User: The target is Immunity protein 22 from Acinetobacter.

Target sequence: MQKDNYVSIWVGVLDSSNSLDNYTFNNYSLDGECEGSTFSNKFEIDFVDDDLIEKSFFSLSSDLGVVLDGFSYCEKIIKEINLKLDFPINSIILVYNYLYNLERKTSEDITFFCAVPYK

Starting minibinder sequence: MSSERSELLKRQDKLREEIRDYYEEKLDEFEKMVEEGKLDEALEFLFNLLQELLEKIKTDPEMKSKYKQKFYKNLAIYNKYLRIKNQ

Predicted starting complex, target first:
């Protein structure tokens, strides 16, 4: 749901930076309406503004403190989450001003991790 | 992770914000022209913006993905209003 001051975070292992870009790319209809991305459709997110999504593809890591360093609002986000994962990831997706509370937690190689305040 | 990666991410965040602000302003200008009944001028304006975006996609590999997303959004808007004009 749209929720000011919350960020929702997904993590996973993808093949490449291009795979992450293609997964999150918004498509548009002939009528100019946003049809969403593979990401937003799989997680049943009605609309993800391309200006409110951040994503990164990186070398495999289990340390979210390292992964999140340099993202917008990372200092506040880091304080709200468990930074050590039991599994490695190479991809992260952040959706700002959104609180994901649906039951689908995993789709293919991407898993919903958490929703936390960031402001 | 190194401070080099952190500085790169911070610079990229600033660039993304600048791109967002620029194209939001351009769409506001477009919408104002449409509201004033200047559809031909609005379409020419947006066509020129699409050409600018194509050049950015070609010449800025760092922000290519962001410019590409803006291009397809603005192209969809352009095609919508072109269709309205032509019925």
């Amino acid at each position: 749901m749209q929720k000011d001051n919350y960020v929702s975070i997904w993590v996973g292992v993808l093949d490449s930076s291009n795979s992450l870009d293609n997964y999150t790319f918004n498509n548009y209809s002939l009528d100019g309406e946003c049809e969403g991305s593979t990401f937003s459709n799989k997680f049943e997110i009605d609309f993800v503004d391309d200006d409110l999504i951040e994503k990164s593809f990186f070398s495999l890591s289990s340390d979210l403190g390292v992964v999140l360093d340099g993202f917008s609002y990372c200092e506040k986000i880091i304080k709200e989450i468990n930074l050590k994962l039991d599994f490695p990831i190479n991809s992260i997706i952040l959706v700002y001003n959104y609180l994901y509370n649906l039951e689908r937690k995993t789709s293919e190689d991407i898993t919903f991790f958490c929703a936390v305040p960031y402001k | 992770m190194s401070s080099e990666r952190s500085e790169l991410l911070k610079r990229q965040d600033k660039l993304r914000e600048e791109i967002r602000d620029y194209y939001e302003e351009k769409l506001d200008e477009f919408e104002k022209m449409v509201e004033e009944g200047k559809l031909d001028e609005a379409l020419e304006f947006l066509f020129n913006l699409l050409q600018e975006l194509l050049e950015k996609i070609k010449t800025d590999p760092e922000m290519k993905s962001k410019y590409k997303q803006k291009f397809y959004k603005n192209l969809a808007i352009y095609n919508k209003y072109l269709r309205i004009k032509n019925q």

Advisor: Every structure and binding outcome here is a computed prediction, with no experimental measurement behind it.

User: The first trial puts arginine in place of the binder's Lys68, a helix 3 residue that just grazes target Phe25. Is this predicted to strengthen or weaken binding?

Advisor: It is predicted to strengthen it, and this variant becomes the working design. Arg68 rests against target Phe25 and forms a salt bridge with target Asp21. Arginine's longer reach and flat, charged tip probably let it meet both the ring and the acid.

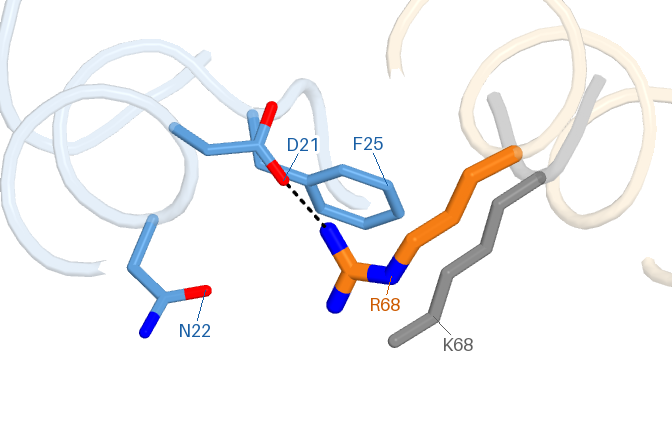
Arginine (orange) in place of binder Lys68 (gray), with target Asp21, Asn22 and Phe25 in blue. These views use one predicted model apiece and draw its polar contacts as dashes; the text counts only contacts that most of the models share.

User: Suppose the working design takes phenylalanine in place of that Arg68, beside target Asp21 and Phe25. Which way would predicted binding move?

Advisor: Sharply downward, so arginine stays. No reliable bound arrangement emerges. Phenylalanine cannot make the salt bridge, and its rigid ring may fit poorly here, but these possible causes cannot be separated.

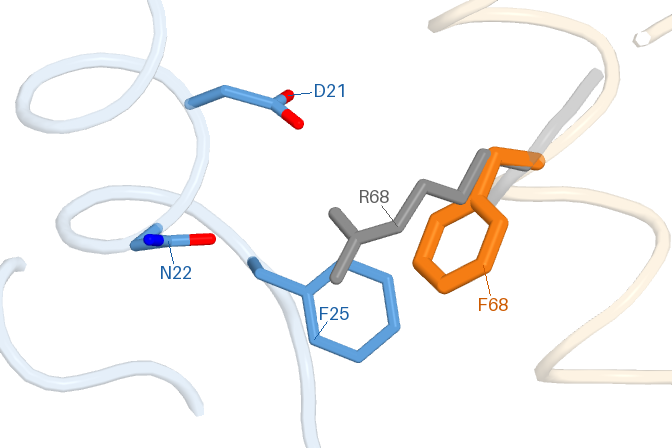
Phenylalanine in place of Arg68, laid onto the earlier pose, with target Asp21, Asn22 and Phe25.

User: Further along helix 3, Arg83 hydrogen-bonds to the backbone of target Leu30. Does glutamate in its place compromise modelled binding?

Advisor: Yes, severely, and the substitution is dropped. The binder no longer has a convincing position on the target. Glutamate cannot donate that hydrogen bond, and its negative charge is probably unwelcome near target Asp31.

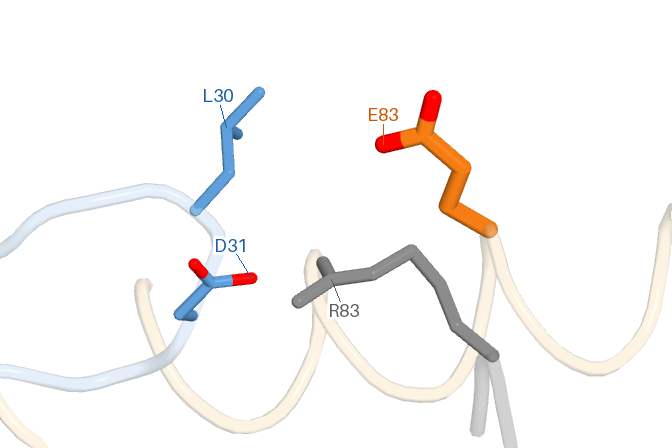
Glutamate in place of Arg83, with target Leu30 and Asp31.

User: Lys80, also in helix 3, lies against target Asp31. How does isoleucine in its place affect the computed favourability of binding?

Advisor: It falls a long way, so Lys80 remains. The variant's placement is too uncertain to read contacts from. A flexible, positive side chain plausibly suits the neighbouring aspartate much better than a branched hydrocarbon does.

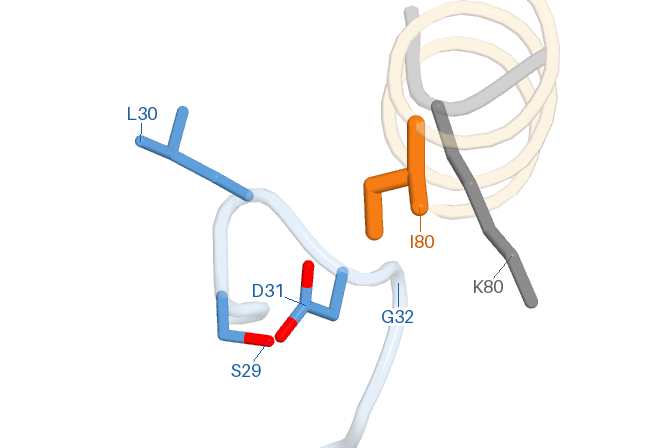
Isoleucine in place of Lys80, overlaid on the earlier pose, with target Ser29, Leu30, Asp31 and Gly32.

User: The binder's Lys70, in helix 3, forms salt bridges with target Asp50 and Asp51. Is alanine in its place expected to enhance or reduce affinity?

Advisor: It is expected to reduce it greatly, and lysine is kept. No well-defined complex is predicted. Alanine has neither the length nor the charge to engage that acidic loop, which suggests the salt bridges help anchor the binder.

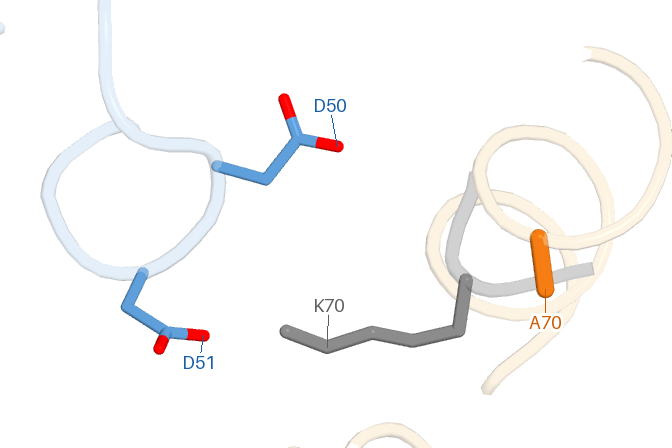
Alanine in place of Lys70, with target Asp50 and Asp51.

User: Back at binder Arg83, with its hydrogen bond to the backbone of target Leu30, would phenylalanine in its place disrupt predicted binding?

Advisor: Yes, badly, so Arg83 stays. Again the binder cannot be placed with confidence. Since a neutral ring fails as the acid does, the likely common cause is the loss of arginine's hydrogen bonding and positive charge.

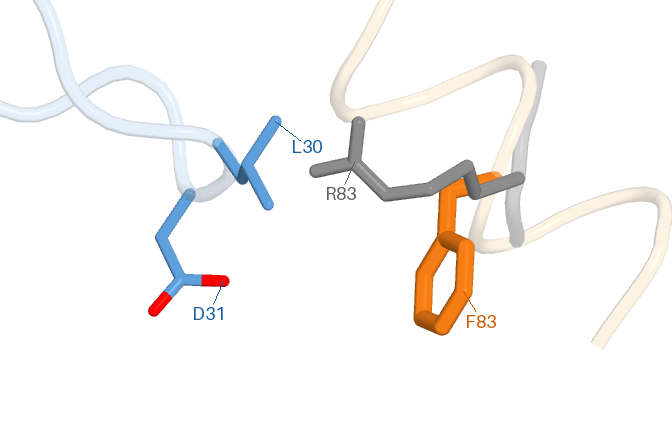
Phenylalanine in place of Arg83, superimposed on the earlier pose, with target Leu30 and Asp31.

User: In the binder's helix 1, Arg20 leans on target Asp51. Is lysine in place of Arg20 predicted to strengthen or weaken binding?

Advisor: The prediction is stronger binding, and Lys20 joins Arg68 in the working design. Lysine keeps the positive charge and the contact with target Asp51, while elsewhere Arg68 loses its salt bridge to target Asp21. These contacts do not explain the gain, though they suggest that this version can do without that bridge.

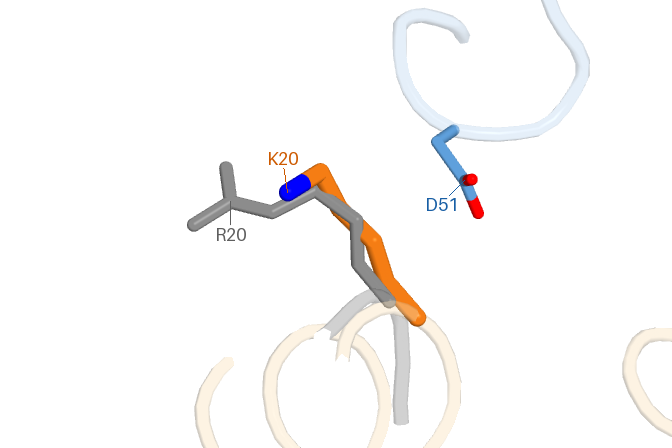
Lysine in place of Arg20, with target Asp51.

User: Lys66 in helix 3 makes salt bridges with target Asp50 and Asp51 and hydrogen-bonds to the backbone of Asp50. If the working design had alanine in its place, where would modelled binding go?

Advisor: Far downward, so Lys66 is retained. Ala66 makes no lasting contact with the target. Binder Lys70 apparently cannot make up for it, implying that the acidic loop needs both lysines.

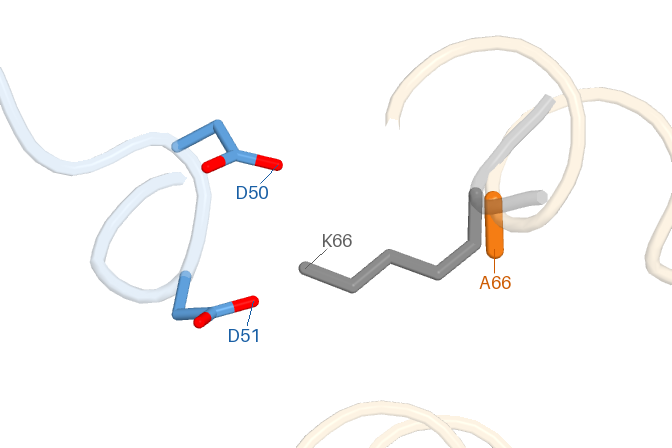
Alanine in place of Lys66, with target Asp50 and Asp51.

User: Gln69, on the same helix, nestles among target Phe25, Asn26 and Asp50 and hydrogen-bonds to the backbone of Asn26. Does leucine in its place compromise predicted binding?

Advisor: Yes, heavily, and glutamine stays. The variant yields no trustworthy bound structure. Leucine is roughly the same size but lacks the amide, so this spot probably calls for a group that can satisfy the target backbone as well as fill the space.

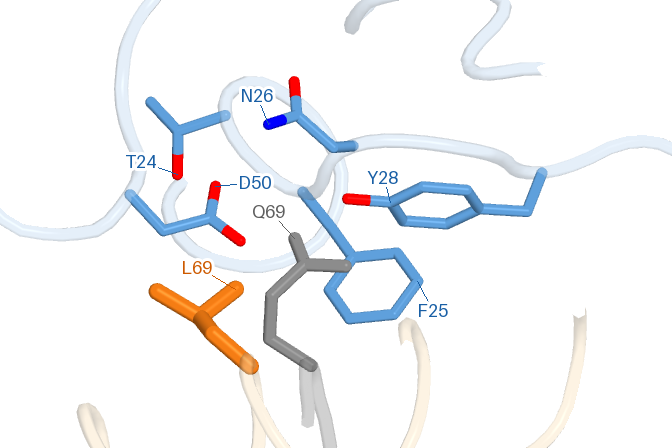
Leucine in place of Gln69, with target Phe25, Asn26, Tyr28 and Asp50.

User: The binder's Met1 sits in the opening loop and touches target Val66. What does tryptophan in place of Met1 do to the computed favourability of binding?

Advisor: It lowers it, so methionine remains. Trp1 only brushes target Asp69, and other contacts shift. Binder Arg5 gives up hydrogen bonds to target Ser56 and the backbone of Val66 and Val67, pairing with Asp69 instead. Binder Ser65 gains a hydrogen bond to target Lys55, and binder Lys66 to the backbone of target Ile53. The bulky ring may displace the start of helix 1, at a cost the new bonds do not repay.

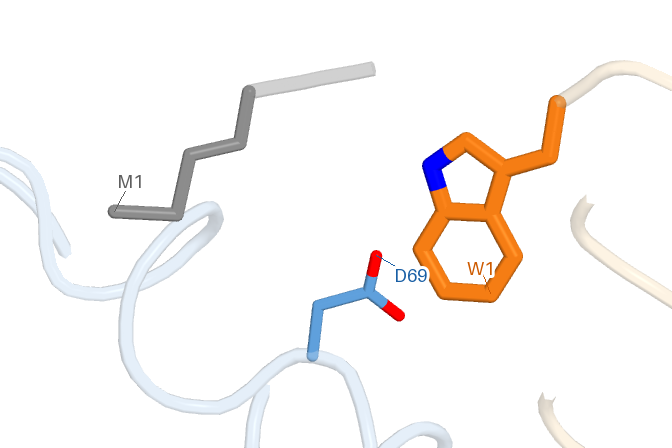
Tryptophan in place of Met1, with target Asp69 and the old binder laid onto the new pose.

User: Leu9 in helix 1 sits against target Gly70 and Phe71. Is phenylalanine in its place expected to enhance or reduce affinity?

Advisor: It is expected to reduce it, and Leu9 is kept. Phe9 contacts target Asp69 and Gly70 but not Phe71. Binder Arg5, Ser65 and Lys66 change partners just as in the tryptophan trial. The shared pattern suggests that extra bulk at this end pulls Arg5 away from its preferred hydrogen bonds.

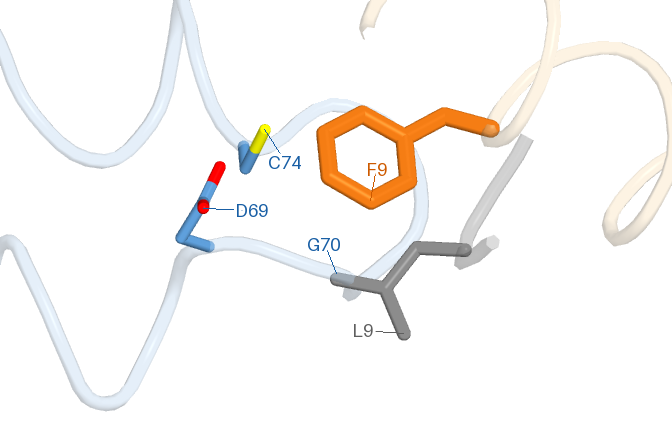
Phenylalanine in place of Leu9, with target Asp69, Gly70 and Cys74 and the old binder laid onto the new pose.

User: Binder Arg68 now rests on target Phe25 without its salt bridge. Would leucine in its place disrupt modelled binding?

Advisor: No, predicted binding looks undisturbed, and with no gain the working design keeps arginine. Leu68 also lies against Phe25, so nonpolar contact seems sufficient here. Phenylalanine's poor showing at position 68 may reflect its shape, although that trial starts from a design that still has the bridge.

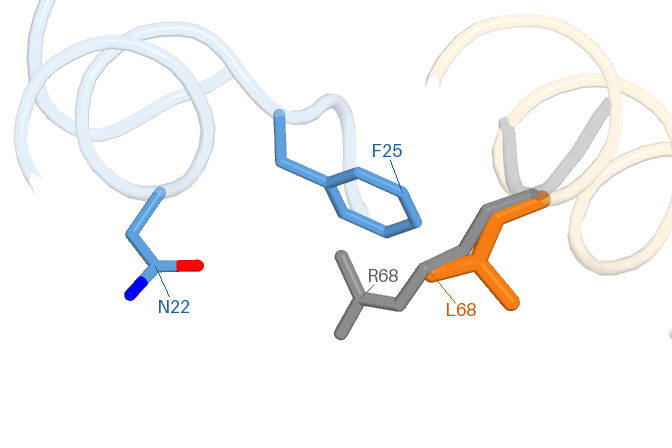
Leucine in place of Arg68, with target Asn22 and Phe25.

User: Lys73 in helix 3 lies along target Tyr28. Is isoleucine in place of Lys73 predicted to strengthen or weaken binding?

Advisor: It is predicted to weaken it greatly, so lysine stays. There is no dependable bound structure to inspect. Lysine's long, flexible chain may follow the tyrosine ring in a way branched isoleucine cannot, and its charge may suit this acidic face of the target.

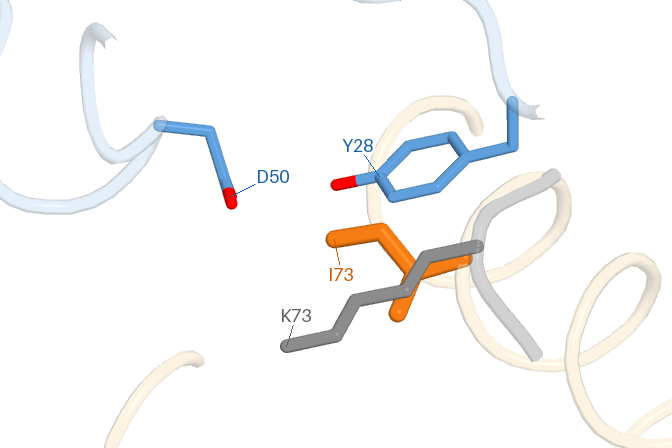
Isoleucine in place of Lys73, laid onto the earlier pose, with target Tyr28 and Asp50.

User: Next door, binder Tyr72 contacts target Phe25. With phenylalanine in place of Tyr72, which direction would predicted binding take?

Advisor: Probably neither; it stays about level, and tyrosine is retained. Phe72 keeps the contact with target Phe25, suggesting that the ring does the work and the hydroxyl adds little.

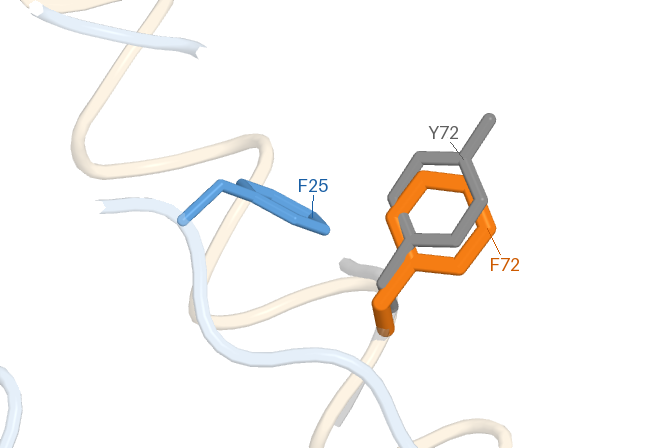
Phenylalanine in place of Tyr72, with target Phe25.

User: Asp13 in helix 1 hydrogen-bonds to target Ser72 and sits near target Glu54, which is also negative. Does alanine in its place compromise computed binding?

Advisor: No, the prediction improves, and Ala13 enters the working design. Alanine only skims target Glu54 and Ser72, while binder Lys10 gains a hydrogen bond between its backbone and that of target Gly70. Relieving the repulsion between the acids probably outweighs the lost bond to serine and may let the helix settle more snugly.

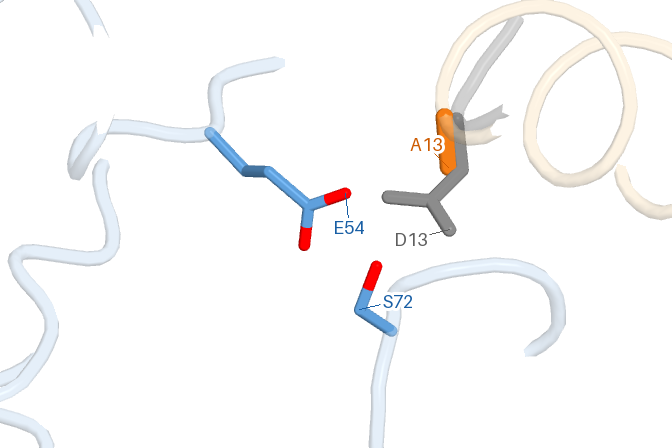
Alanine in place of Asp13, with target Glu54 and Ser72.

User: Ala76 in helix 3 touches target Tyr28 and Gly32. How is the predicted favourability of binding affected by isoleucine in its place?

Advisor: It goes down, so alanine stays. Ile76 keeps the contact with Tyr28 but loses Gly32. Elsewhere, binder Ser65 hydrogen-bonds to target Lys55, binder Arg68 regains its bridge to target Asp21, and binder Tyr72 meets target Asn27. Despite these additions, the larger side chain may keep the helix from sitting close to the target loop.

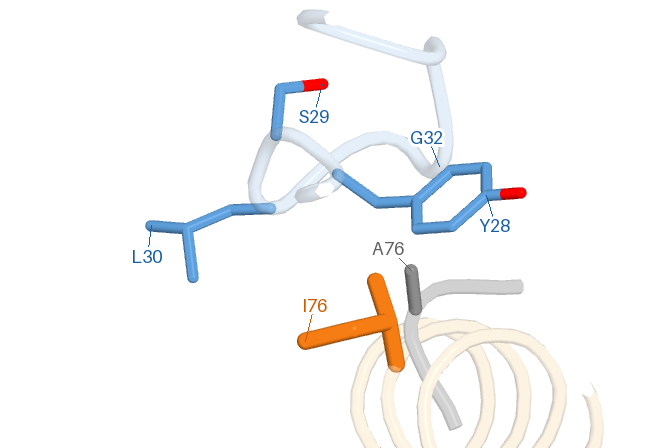
Isoleucine in place of Ala76, with target Tyr28, Ser29, Leu30 and Gly32.

User: Returning to binder Lys70 and its salt bridges with target Asp50 and Asp51, is isoleucine in its place expected to raise or lower affinity?

Advisor: It is expected to lower it steeply, and Lys70 remains. As with alanine, no clear binding arrangement appears. A larger hydrocarbon is no remedy, which supports the inference that this position needs a positive charge on a long side chain.

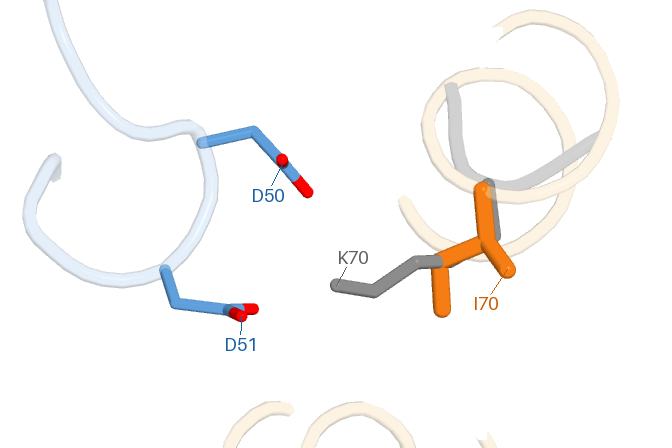
Isoleucine in place of Lys70, overlaid on the earlier pose, with target Asp50 and Asp51.

User: Glu18 in helix 1 has no persistent contact with the target. Would isoleucine in its place disrupt modelled binding?

Advisor: No, the prediction is much the same, and the substitution is not adopted. Ile18 does not engage the target either, which probably explains why so large a chemical change matters so little.

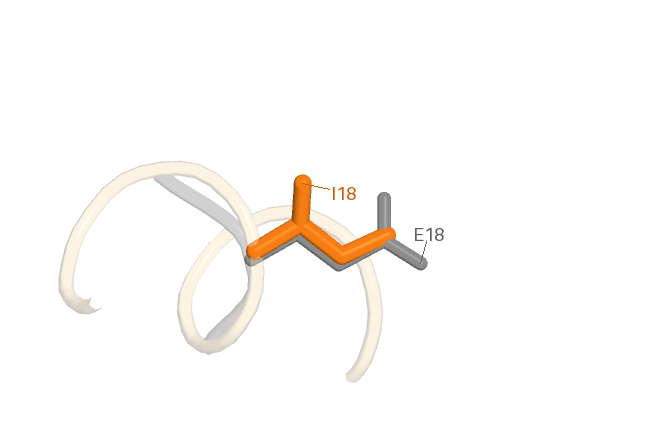
Isoleucine in place of Glu18, with no target residue near enough to draw.

User: Ser6 in helix 1 touches target Asp69 and hydrogen-bonds to it. Is alanine in place of Ser6 predicted to strengthen or weaken binding?

Advisor: Neither; predicted binding stays about the same, and serine is kept. Ala6 still touches Asp69 but cannot make the hydrogen bond. That bond may be worth little, perhaps because water can serve the aspartate equally well.

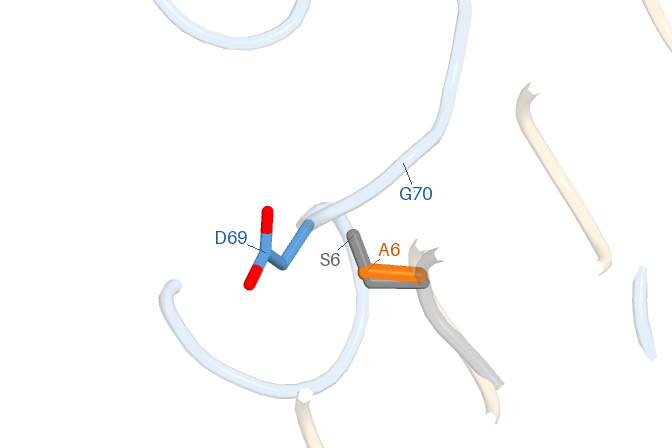
Alanine in place of Ser6, with target Asp69 and Gly70.

User: Which design comes out best overall?

Advisor: The one with arginine in place of Lys68, lysine in place of Arg20 and alanine in place of Asp13. It is predicted to bind far better than the starting design, and its interface is modelled with confidence.

Final sequence: MSSERSELLKRQAKLREEIKDYYEEKLDEFEKMVEEGKLDEALEFLFNLLQELLEKIKTDPEMKSKYRQKFYKNLAIYNKYLRIKNQ

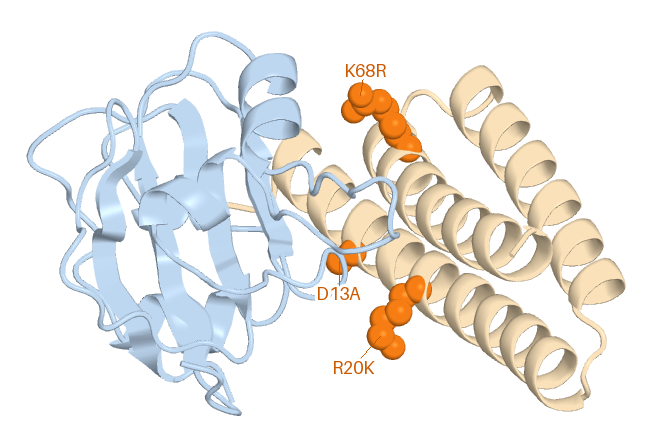
The whole final complex, with the target pale blue, the binder pale orange and the side chains of Ala13, Lys20 and Arg68 as orange spheres.

User: What does this target want from a binder?

Advisor: The predictions favour long, positive side chains on helix 3 facing the target's acidic loops. Binder Lys66 and Lys70 pair with target Asp50 and Asp51, and binder Arg83 forms a salt bridge with target Asp31 in the final design. Lysine is also preferred over isoleucine at binder positions 73, against target Tyr28, and 80, near target Asp31. Among these charges, position 69 favours glutamine, whose amide bonds to the target backbone, and position 76 favours a small alanine. There is more freedom around target Phe25: binder position 72 accepts tyrosine or phenylalanine, and position 68 accepts arginine or leucine, though phenylalanine there fares very poorly.

On helix 1, the predictions favour leucine at position 9, lysine over arginine at 20, and alanine over aspartate at 13, near the target's Glu54, which pairs with binder Arg16. The hydrogen bonds from binder Arg5 to target Ser56, Val66 and Val67 look worth preserving, though that evidence is indirect. Binder positions 6 and 18 tolerate the substitutions tried.

The changes to avoid, by these predictions, are hydrophobic replacements for the key lysines, Gln69 or Arg83, an acid at position 13 or 83, and extra bulk at positions 1, 9 and 76.